Client: The site on our target is mostly greasy: a helix face and neighbouring strands offer oily side chains, with an arginine set among them. A binder must cover the oil snugly and still satisfy that positive charge. The target is an NAD-dependent epimerase/dehydratase domain-containing protein from Actinomycetota, perhaps just one domain of it, and the binder is a nanobody. Numbering simply counts along each chain as shown.

Target: MGDAVPHVLIVGAGDTGLTLATMLSSAGLPVSTLNRSGRSIDAATALVGDLADSASLVGLPSADVVVFTTAPPSRDDEGYRTAYLDGPQRLLDALPSEPTRAVLTSTTGVYGADDGRWVTATTPPDPSRSTATIVIEGEAALSHRVPTTVVRSAGIWRHPRDARPLDESRAS
Starting nanobody: QVQLQESGGGLVQAGGSLRLSCAASGNDLSILFTGWYRQAPGKEREFVAAIVLGVLELYADSVKGRFTISRDNAKNTVYLQMNSLKPEDTAVYYCASFDNDYWGQGTQVTVSS

Computed backbone of the complex, before any changes:
Amino acid sequence: MGDAVPHVLIVGAGDTGLTLATMLSSAGLPVSTLNRSGRSIDAATALVGDLADSASLVGLPSADVVVFTTAPPSRDDEGYRTAYLDGPQRLLDALPSEPTRAVLTSTTGVYGADDGRWVTATTPPDPSRSTATIVIEGEAALSHRVPTTVVRSAGIWRHPRDARPLDESRAS
Amino acid sequence: QVQLQESGGGLVQAGGSLRLSCAASGNDLSILFTGWYRQAPGKEREFVAAIVLGVLELYADSVKGRFTISRDNAKNTVYLQMNSLKPEDTAVYYCASFDNDYWGQGTQVTVSS
């Protein structure tokens, strides 16, 4: 079979990652998911592995694109290193070959919010915390290894409770 | 709800170029996944290209290097620039945006040798 479409590996068990897996699979792309629980969708190849444990990352298929849907397993430095720095490096080391592209979805751990409920897509990371420094370092390390896009979703301002000020969005 | 309108198809000689457009009205095209598919007579619909997460361009191998997908947010439009066209690219091309499983009606591309 001349399967002429890219294989996408989605790392993480979050709703964003599984929604993306569903859409890519519906488009006819081969999708694998990798997470500790094996949570996946019927159309994807479910892989079980722990980014904290290199020994668990064996027998992985090659992938053209890797998407990290980042969720630290704990809210401390070790958890953030697993999600953003050491874990992605362990994964790339375990793959049969380097992917051609990577995507890292950056989370609230690098955003500041004045009212505690709002995180802007354009708000720069606050490096005053060790976890924010880890995320910044992880983004840089991944980018040095493989062409990487960091996604800080503009939709963070569109919180379902719709608490953002009116009218300014119309000028954009 | 999103309404999709494909345009830009036609008859072209092998080696030629076409640019397909997919214009959306109502709501914006999905940032998570917006893309192009094609279906030749007697074959199943197949993936051609997509913009994923608003930034990642993915291509089927058969079109990589020849086709370029792009998005113009101001016009709420996605384009497929098709260069070096081959007879095997002959198909109806569909635009899709997956926020609500919307599809366009398709535009015919015919590549003659």

Consultant: One caution: structures and outcomes alike are computed, each effect coming from comparing a structure prediction model's view of the interface before and after an edit; nothing is measured. In the starting model, the binder's first two CDR loops cover target helix residues Leu20, Met23 and Leu24, while CDR2 also reaches strand residues Arg101, Val103 and Thr149. The start is the first template.

Client: Trial 1 pairs p.Leu56Trp with p.Leu58Tyr, both in CDR2. Leu56 packs against target Arg101 and Val103, and Leu58 against target Pro6. What is the expected binding outcome relative to the template?

Consultant: Likely impaired, so the template stays. The model finds no reliable placement for this variant, so new contacts can't be read. The larger aromatic rings may fit poorly, but the pair doesn't show which edit matters.

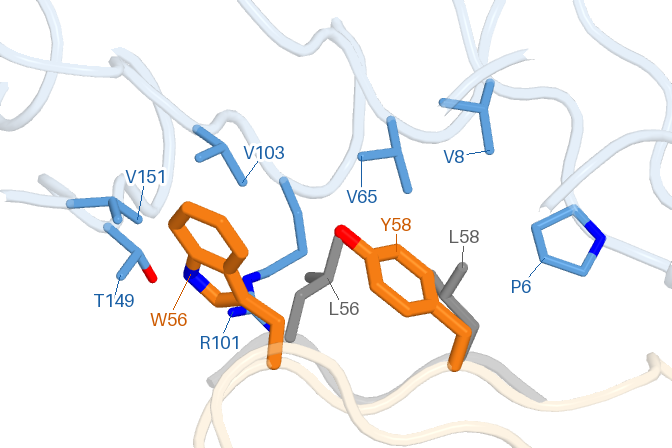
p.Leu58Tyr and p.Leu56Trp laid onto the earlier design's pose, with old side chains gray, new ones orange and target residues blue, including Pro6, Arg101 and Val103. The close-ups each come from a single predicted structure, whose polar contacts are dashed; the text follows the consensus of the predictions, so the two can differ.

Client: Trial 2 is p.Tyr59Glu, at the end of CDR2, where Tyr59 only grazes target Pro6. Might this variant be expected to bind more poorly?

Consultant: No; predicted binding is similar, and the template is kept. Glu59 lightly touches Pro6 and Arg101. The pose shifts, with the binder's Tyr37 side chain now hydrogen-bonding to the backbone of target Ala27 and the backbone of binder Glu57 to Arg101. An acid near an arginine is plausibly well tolerated.

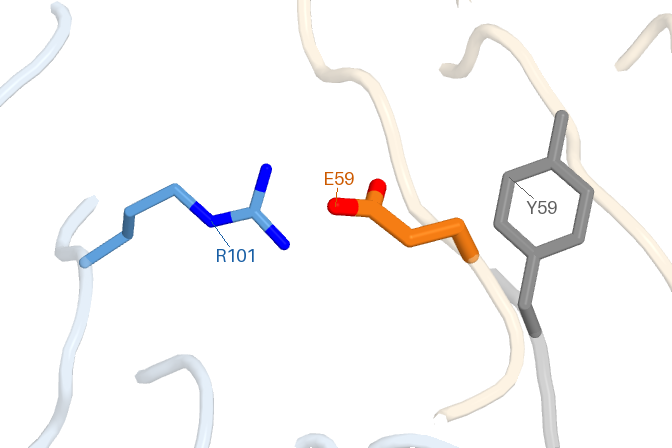
Close-up of p.Tyr59Glu with target Arg101.

Client: Trial 3 puts p.Tyr59Ile at that same position, replacing the tyrosine that grazes Pro6. Would it bind weaker than the template, or stronger?

Consultant: Weaker, by prediction, so Tyr59 stays. No trustworthy pose emerges. Isoleucine has no polar group, which may suit this sparsely contacted edge badly.

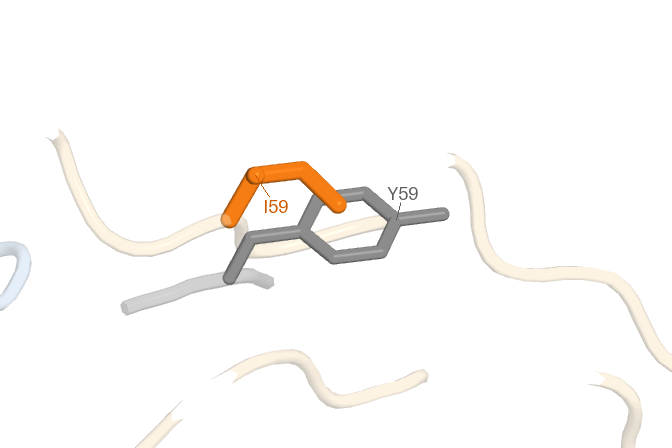
Close-up of p.Tyr59Ile, with no target residue close enough to be drawn.

Client: Trial 4 is p.Leu56Ile, a change of shape more than of size or greasiness. Leu56 packs on target Arg101 and Val103. Is binding preserved, improved or reduced?

Consultant: Reduced, the model predicts, and the template is unchanged. The variant's placement is too uncertain to give contacts. Since the two side chains are equally oily and equal in size, leucine's particular shape may matter here.

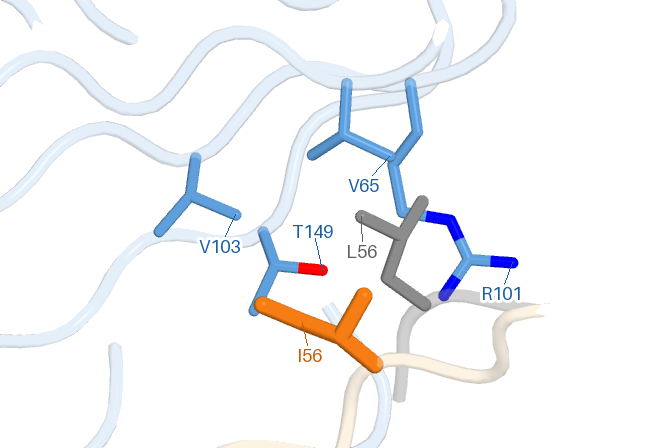
Close-up of p.Leu56Ile with target Val65, Arg101, Val103 and Thr149.

Client: Trial 5 is p.Val52Tyr, in CDR2, where Val52 packs on target Leu20. What is expected relative to the template?

Consultant: Likely impaired binding, so Val52 remains. Again the model commits to no pose. Tyrosine is much larger than valine, and the space beside the helix may not admit it.

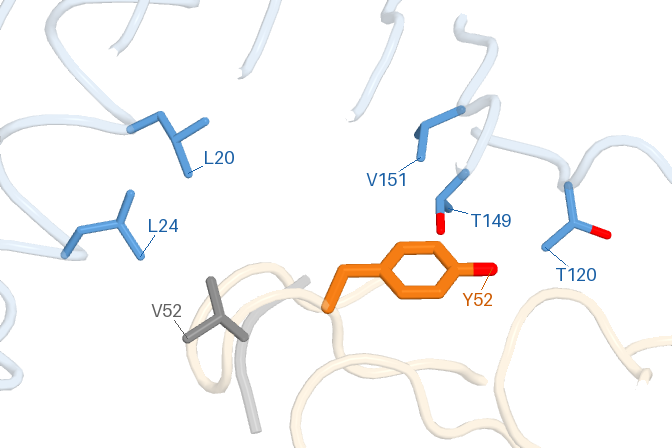
Close-up of p.Val52Tyr with target Leu20, Leu24, Thr120, Thr149 and Val151.

Client: Trial 6 returns to the position that grazes Pro6, with p.Tyr59Val. Should we expect poorer binding?

Consultant: Yes, poorer binding is predicted, and the template holds. No dependable contacts can be described. Like isoleucine, valine is purely greasy, so the same tentative reason applies.

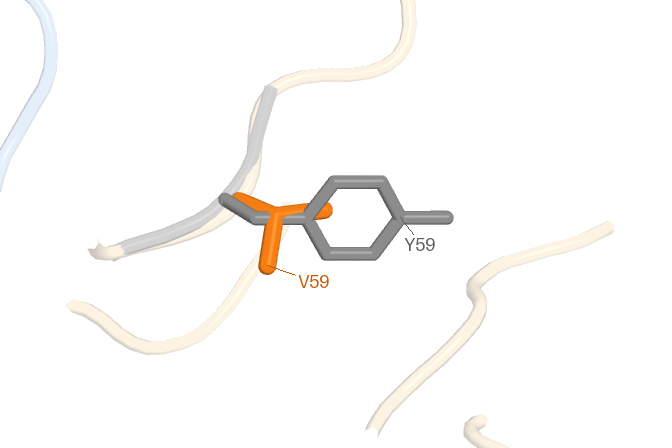
p.Tyr59Val laid onto the earlier design's pose, with no target residue close enough to be drawn.

Client: Trial 7 combines p.Leu32Asp with p.Tyr59Trp. Leu32, in CDR1, packs on target Thr19, Leu20 and Met23; Tyr59 grazes Pro6. Weaker than the template, or stronger?

Consultant: Probably neither; the prediction is roughly equal, and neither edit is carried forward. Asp32 only brushes target Trp118, and Trp59 still grazes Pro6. As the pose shifts, Tyr37 gains a hydrogen bond to the backbone of Ala27, while the binder's Phe33 loses its packing on Leu24 and Ala27. These gains and losses may offset one another, but the edits can't be separated.

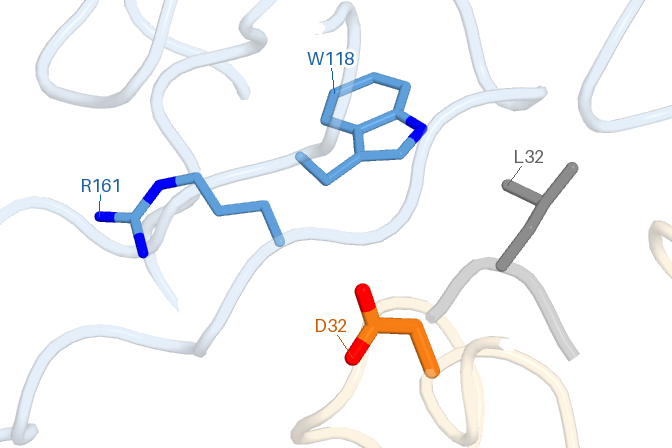
p.Leu32Asp, with the old binder laid onto the new pose, beside target Trp118 and Arg161.

Client: Trial 8 is p.Ser30Asp, in CDR1. Ser30 has no steady contact with the target. Is binding preserved, improved or reduced?

Consultant: Reduced, by prediction, so Ser30 stays. The variant has no reliable pose, and the contacts don't explain the result.

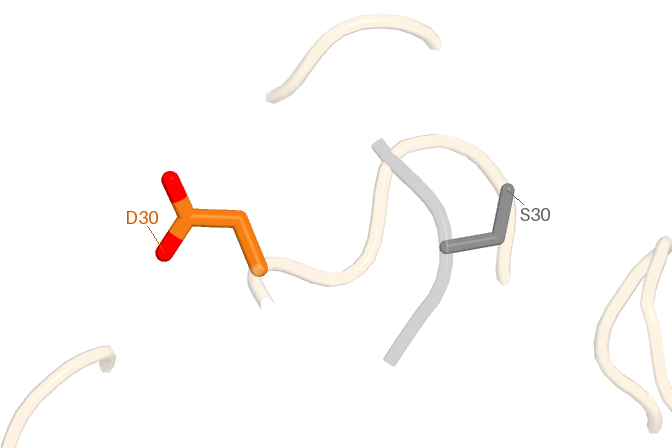
p.Ser30Asp laid onto the earlier design's pose, with no target residue close enough to be drawn.

Client: Trial 9 is p.Phe33Asn, also in CDR1. Phe33 packs on target Met23, Leu24 and Ala27. What outcome is expected relative to the template?

Consultant: Likely improved, so Asn33 enters the template. Asn33 keeps only Met23, and Leu32 loses its own packing there. Yet the pose shifts: Tyr37 hydrogen-bonds to the backbone of Ala27, and Leu56 adds packing on Val65. The smaller side chain may make room for that shift.

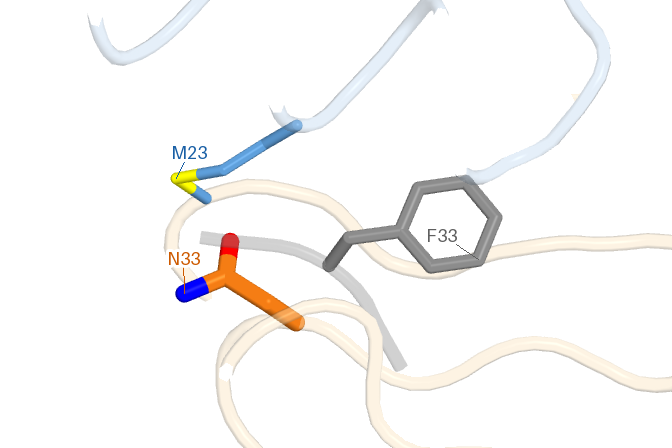
p.Phe33Asn, with the old binder laid onto the new pose, beside target Met23.

Client: Trial 10 is p.Leu56Tyr on the Asn33 template, where Leu56 packs on target Val65, Arg101 and Val103. Might it bind more poorly?

Consultant: Yes, much more poorly by prediction, and Leu56 is kept. The model offers no confident placement. Tyrosine is bulkier and more polar than leucine; together with the isoleucine result, this suggests a spot that is particular about shape.

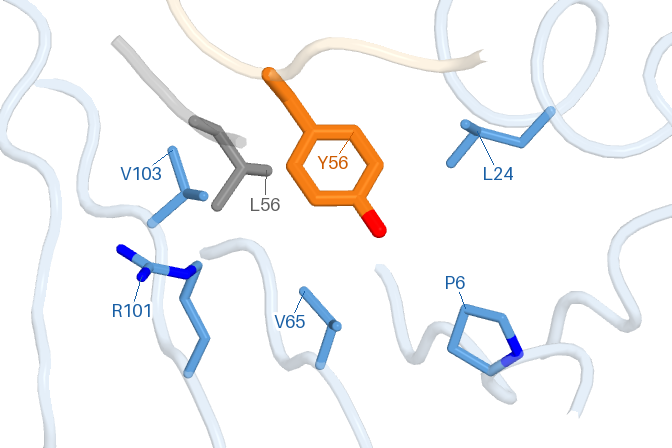
Close-up of p.Leu56Tyr with target Pro6, Leu24, Val65, Arg101 and Val103.

Client: Trial 11 joins p.Leu53Ala and p.Glu57Ile, both in CDR2. Leu53 packs on target Leu20, and Glu57 forms a salt bridge with target Arg101. Weaker or stronger?

Consultant: Far weaker, the model expects; the template stands. No usable pose results. Alanine offers less greasy surface and isoleucine can't pair with arginine's charge, so either loss could contribute, but the trial doesn't apportion blame.

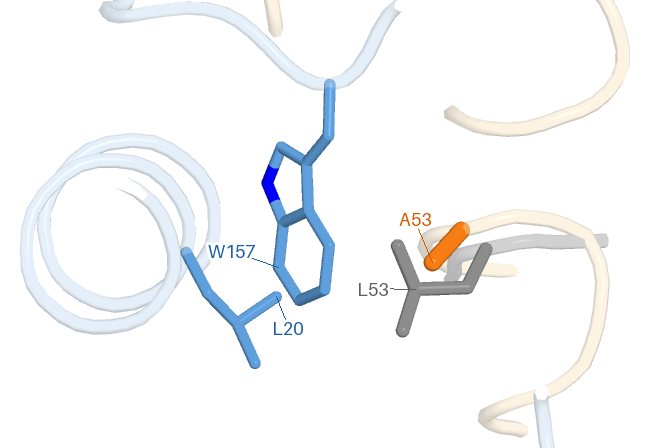
p.Leu53Ala laid onto the earlier design's pose, with target Leu20 and Trp157.

Client: Trial 12 is p.Asp101Gly, in CDR3. Asp101 has no steady contact with the target. Is binding preserved, improved or reduced?

Consultant: Improved, and by a large predicted margin, so Gly101 joins Asn33 in the template. The pose shifts, and Gly101 lightly touches target Arg164, Pro165, Leu166, Asp167 and Arg170. Having no side chain, glycine may permit a closer approach.

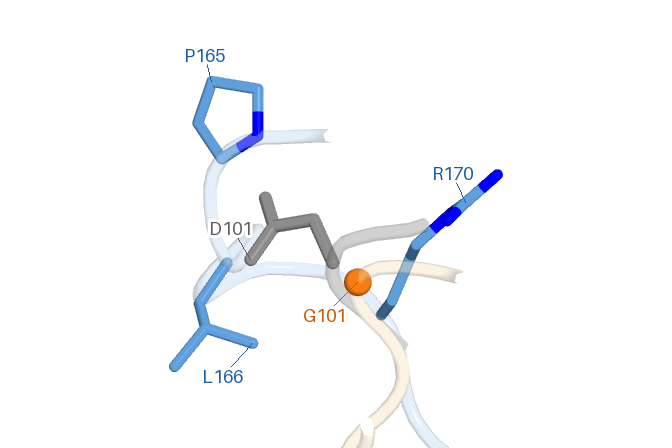
Close-up of p.Asp101Gly with target Pro165, Leu166 and Arg170.

Client: Trial 13 is p.Asp99Leu, also in CDR3, where Asp99 lightly touches target Met23 and Arg158. What is expected relative to the template?

Consultant: Likely impaired binding, so Asp99 remains. Leu99 grazes Met23, Trp157, Asp162, Ala163 and Arg164: more neighbours, but none held firmly. Losing a negative charge near Arg158 may be the cost.

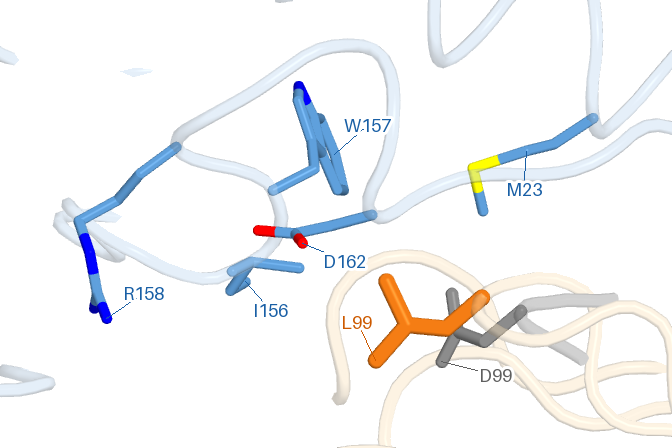
Close-up of p.Asp99Leu with target Met23, Ile156, Trp157, Arg158 and Asp162.

Client: Trial 14 tries p.Tyr59Ile again, now on the template carrying Asn33 and Gly101. Tyr59 still only grazes Pro6. Should poorer binding be expected?

Consultant: Yes, far poorer by prediction, and Tyr59 is retained. The pose is again unreliable. The lack of any polar group remains a possible reason, though such slight contact hardly explains so large a drop.

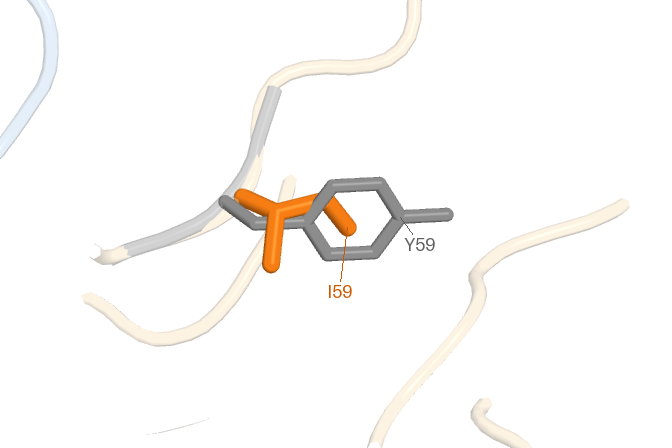
p.Tyr59Ile laid onto the earlier design's pose, with no target residue close enough to be drawn.

Client: Trial 15 is p.Leu32Tyr, in CDR1. In the current template Leu32 has no steady target contact. Weaker or stronger?

Consultant: Roughly equal, by prediction, so Leu32 stays. The pose shifts, but Tyr32 merely brushes target Ile156. With so little contact before or after, a small effect is unsurprising.

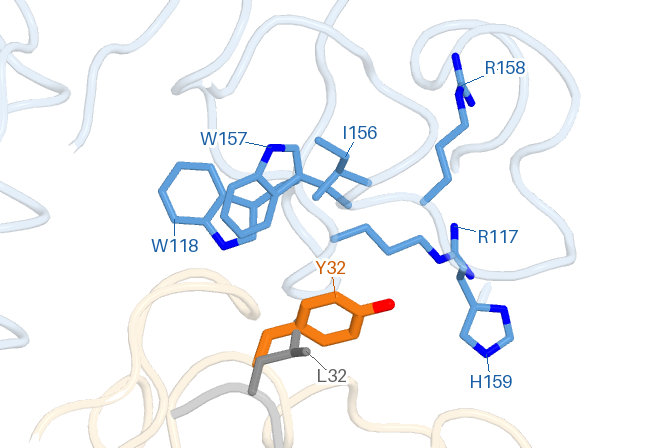
Close-up of p.Leu32Tyr with target Arg117, Trp118, Ile156, Trp157, Arg158 and His159.

Client: Trial 16 pairs p.Asp28Thr in CDR1 with p.Phe98Leu in CDR3. Asp28 has no steady target contact; Phe98 packs on target Ala27. Is binding preserved, improved or reduced?

Consultant: Improved, by prediction, and both edits enter the template. Thr28 still has no steady contact, while Leu98 packs on Met23 as well as Ala27. That added greasy contact may help, but the edits aren't isolated.

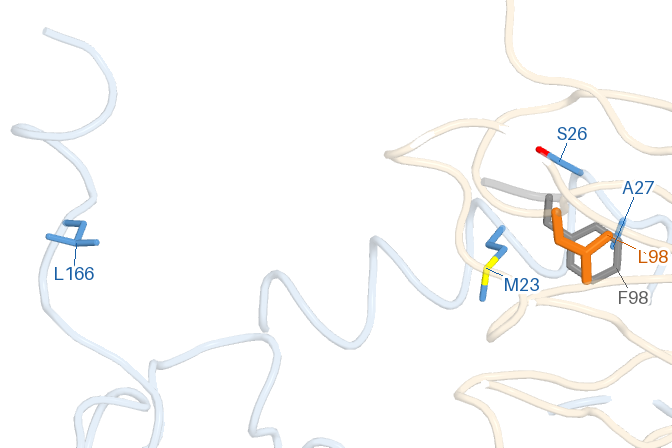
Close-up of p.Phe98Leu with target Met23, Ser26, Ala27 and Leu166.

Client: Which design is best overall?

Consultant: This template, carrying Thr28, Asn33, Leu98 and Gly101, is predicted to bind far better than the start.

Best design: QVQLQESGGGLVQAGGSLRLSCAASGNTLSILNTGWYRQAPGKEREFVAAIVLGVLELYADSVKGRFTISRDNAKNTVYLQMNSLKPEDTAVYYCASLDNGYWGQGTQVTVSS

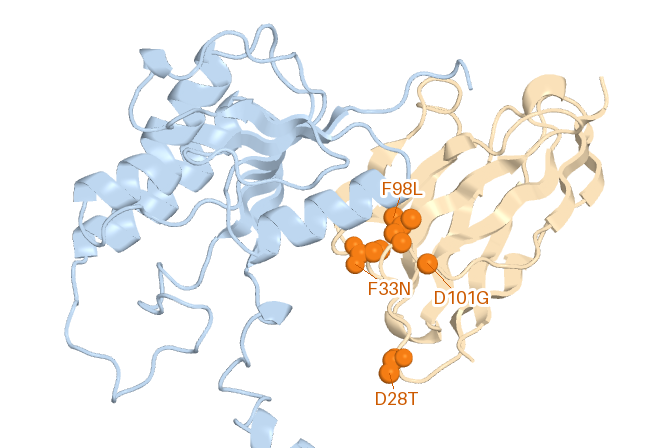
The whole final complex, with the target pale blue, the binder pale orange and the side chains that differ from the start shown as orange spheres.

Client: So what does this target want from a binder?

Consultant: The predictions favor a compact, greasy CDR2. Leu56 packs on Val65, Arg101 and Val103, and every replacement tried there fares worse, though tryptophan came with a second edit. Val52, now against Leu24, shouldn't become tyrosine. Leu53 on Leu20 and Leu58 on Pro6 look worth keeping, but were tested only in pairs.

Charge belongs where it has a partner. Glu57 pairs with Arg101, though its loss was tested only alongside Leu53's, and Asp99 is favored over leucine. Avoid aspartate at position 30, for reasons the contacts don't show. One loose end is the binder's Glu46, which sits near target Asp3, a like charge.

Near the helix, smaller can be better: Asn33 is favored over phenylalanine, and Leu98 may be, pending a test without Thr28. Gly101 is strongly favored over aspartate. At position 59, keep tyrosine or another side chain with a polar group, and avoid isoleucine and valine. Position 32 looks tolerant. Framework residues Tyr37, Phe47 and Asp61 also hold the modelled interface, through Ala27, through Val5 and Leu29, and through Ala4 respectively, but no trial changes them.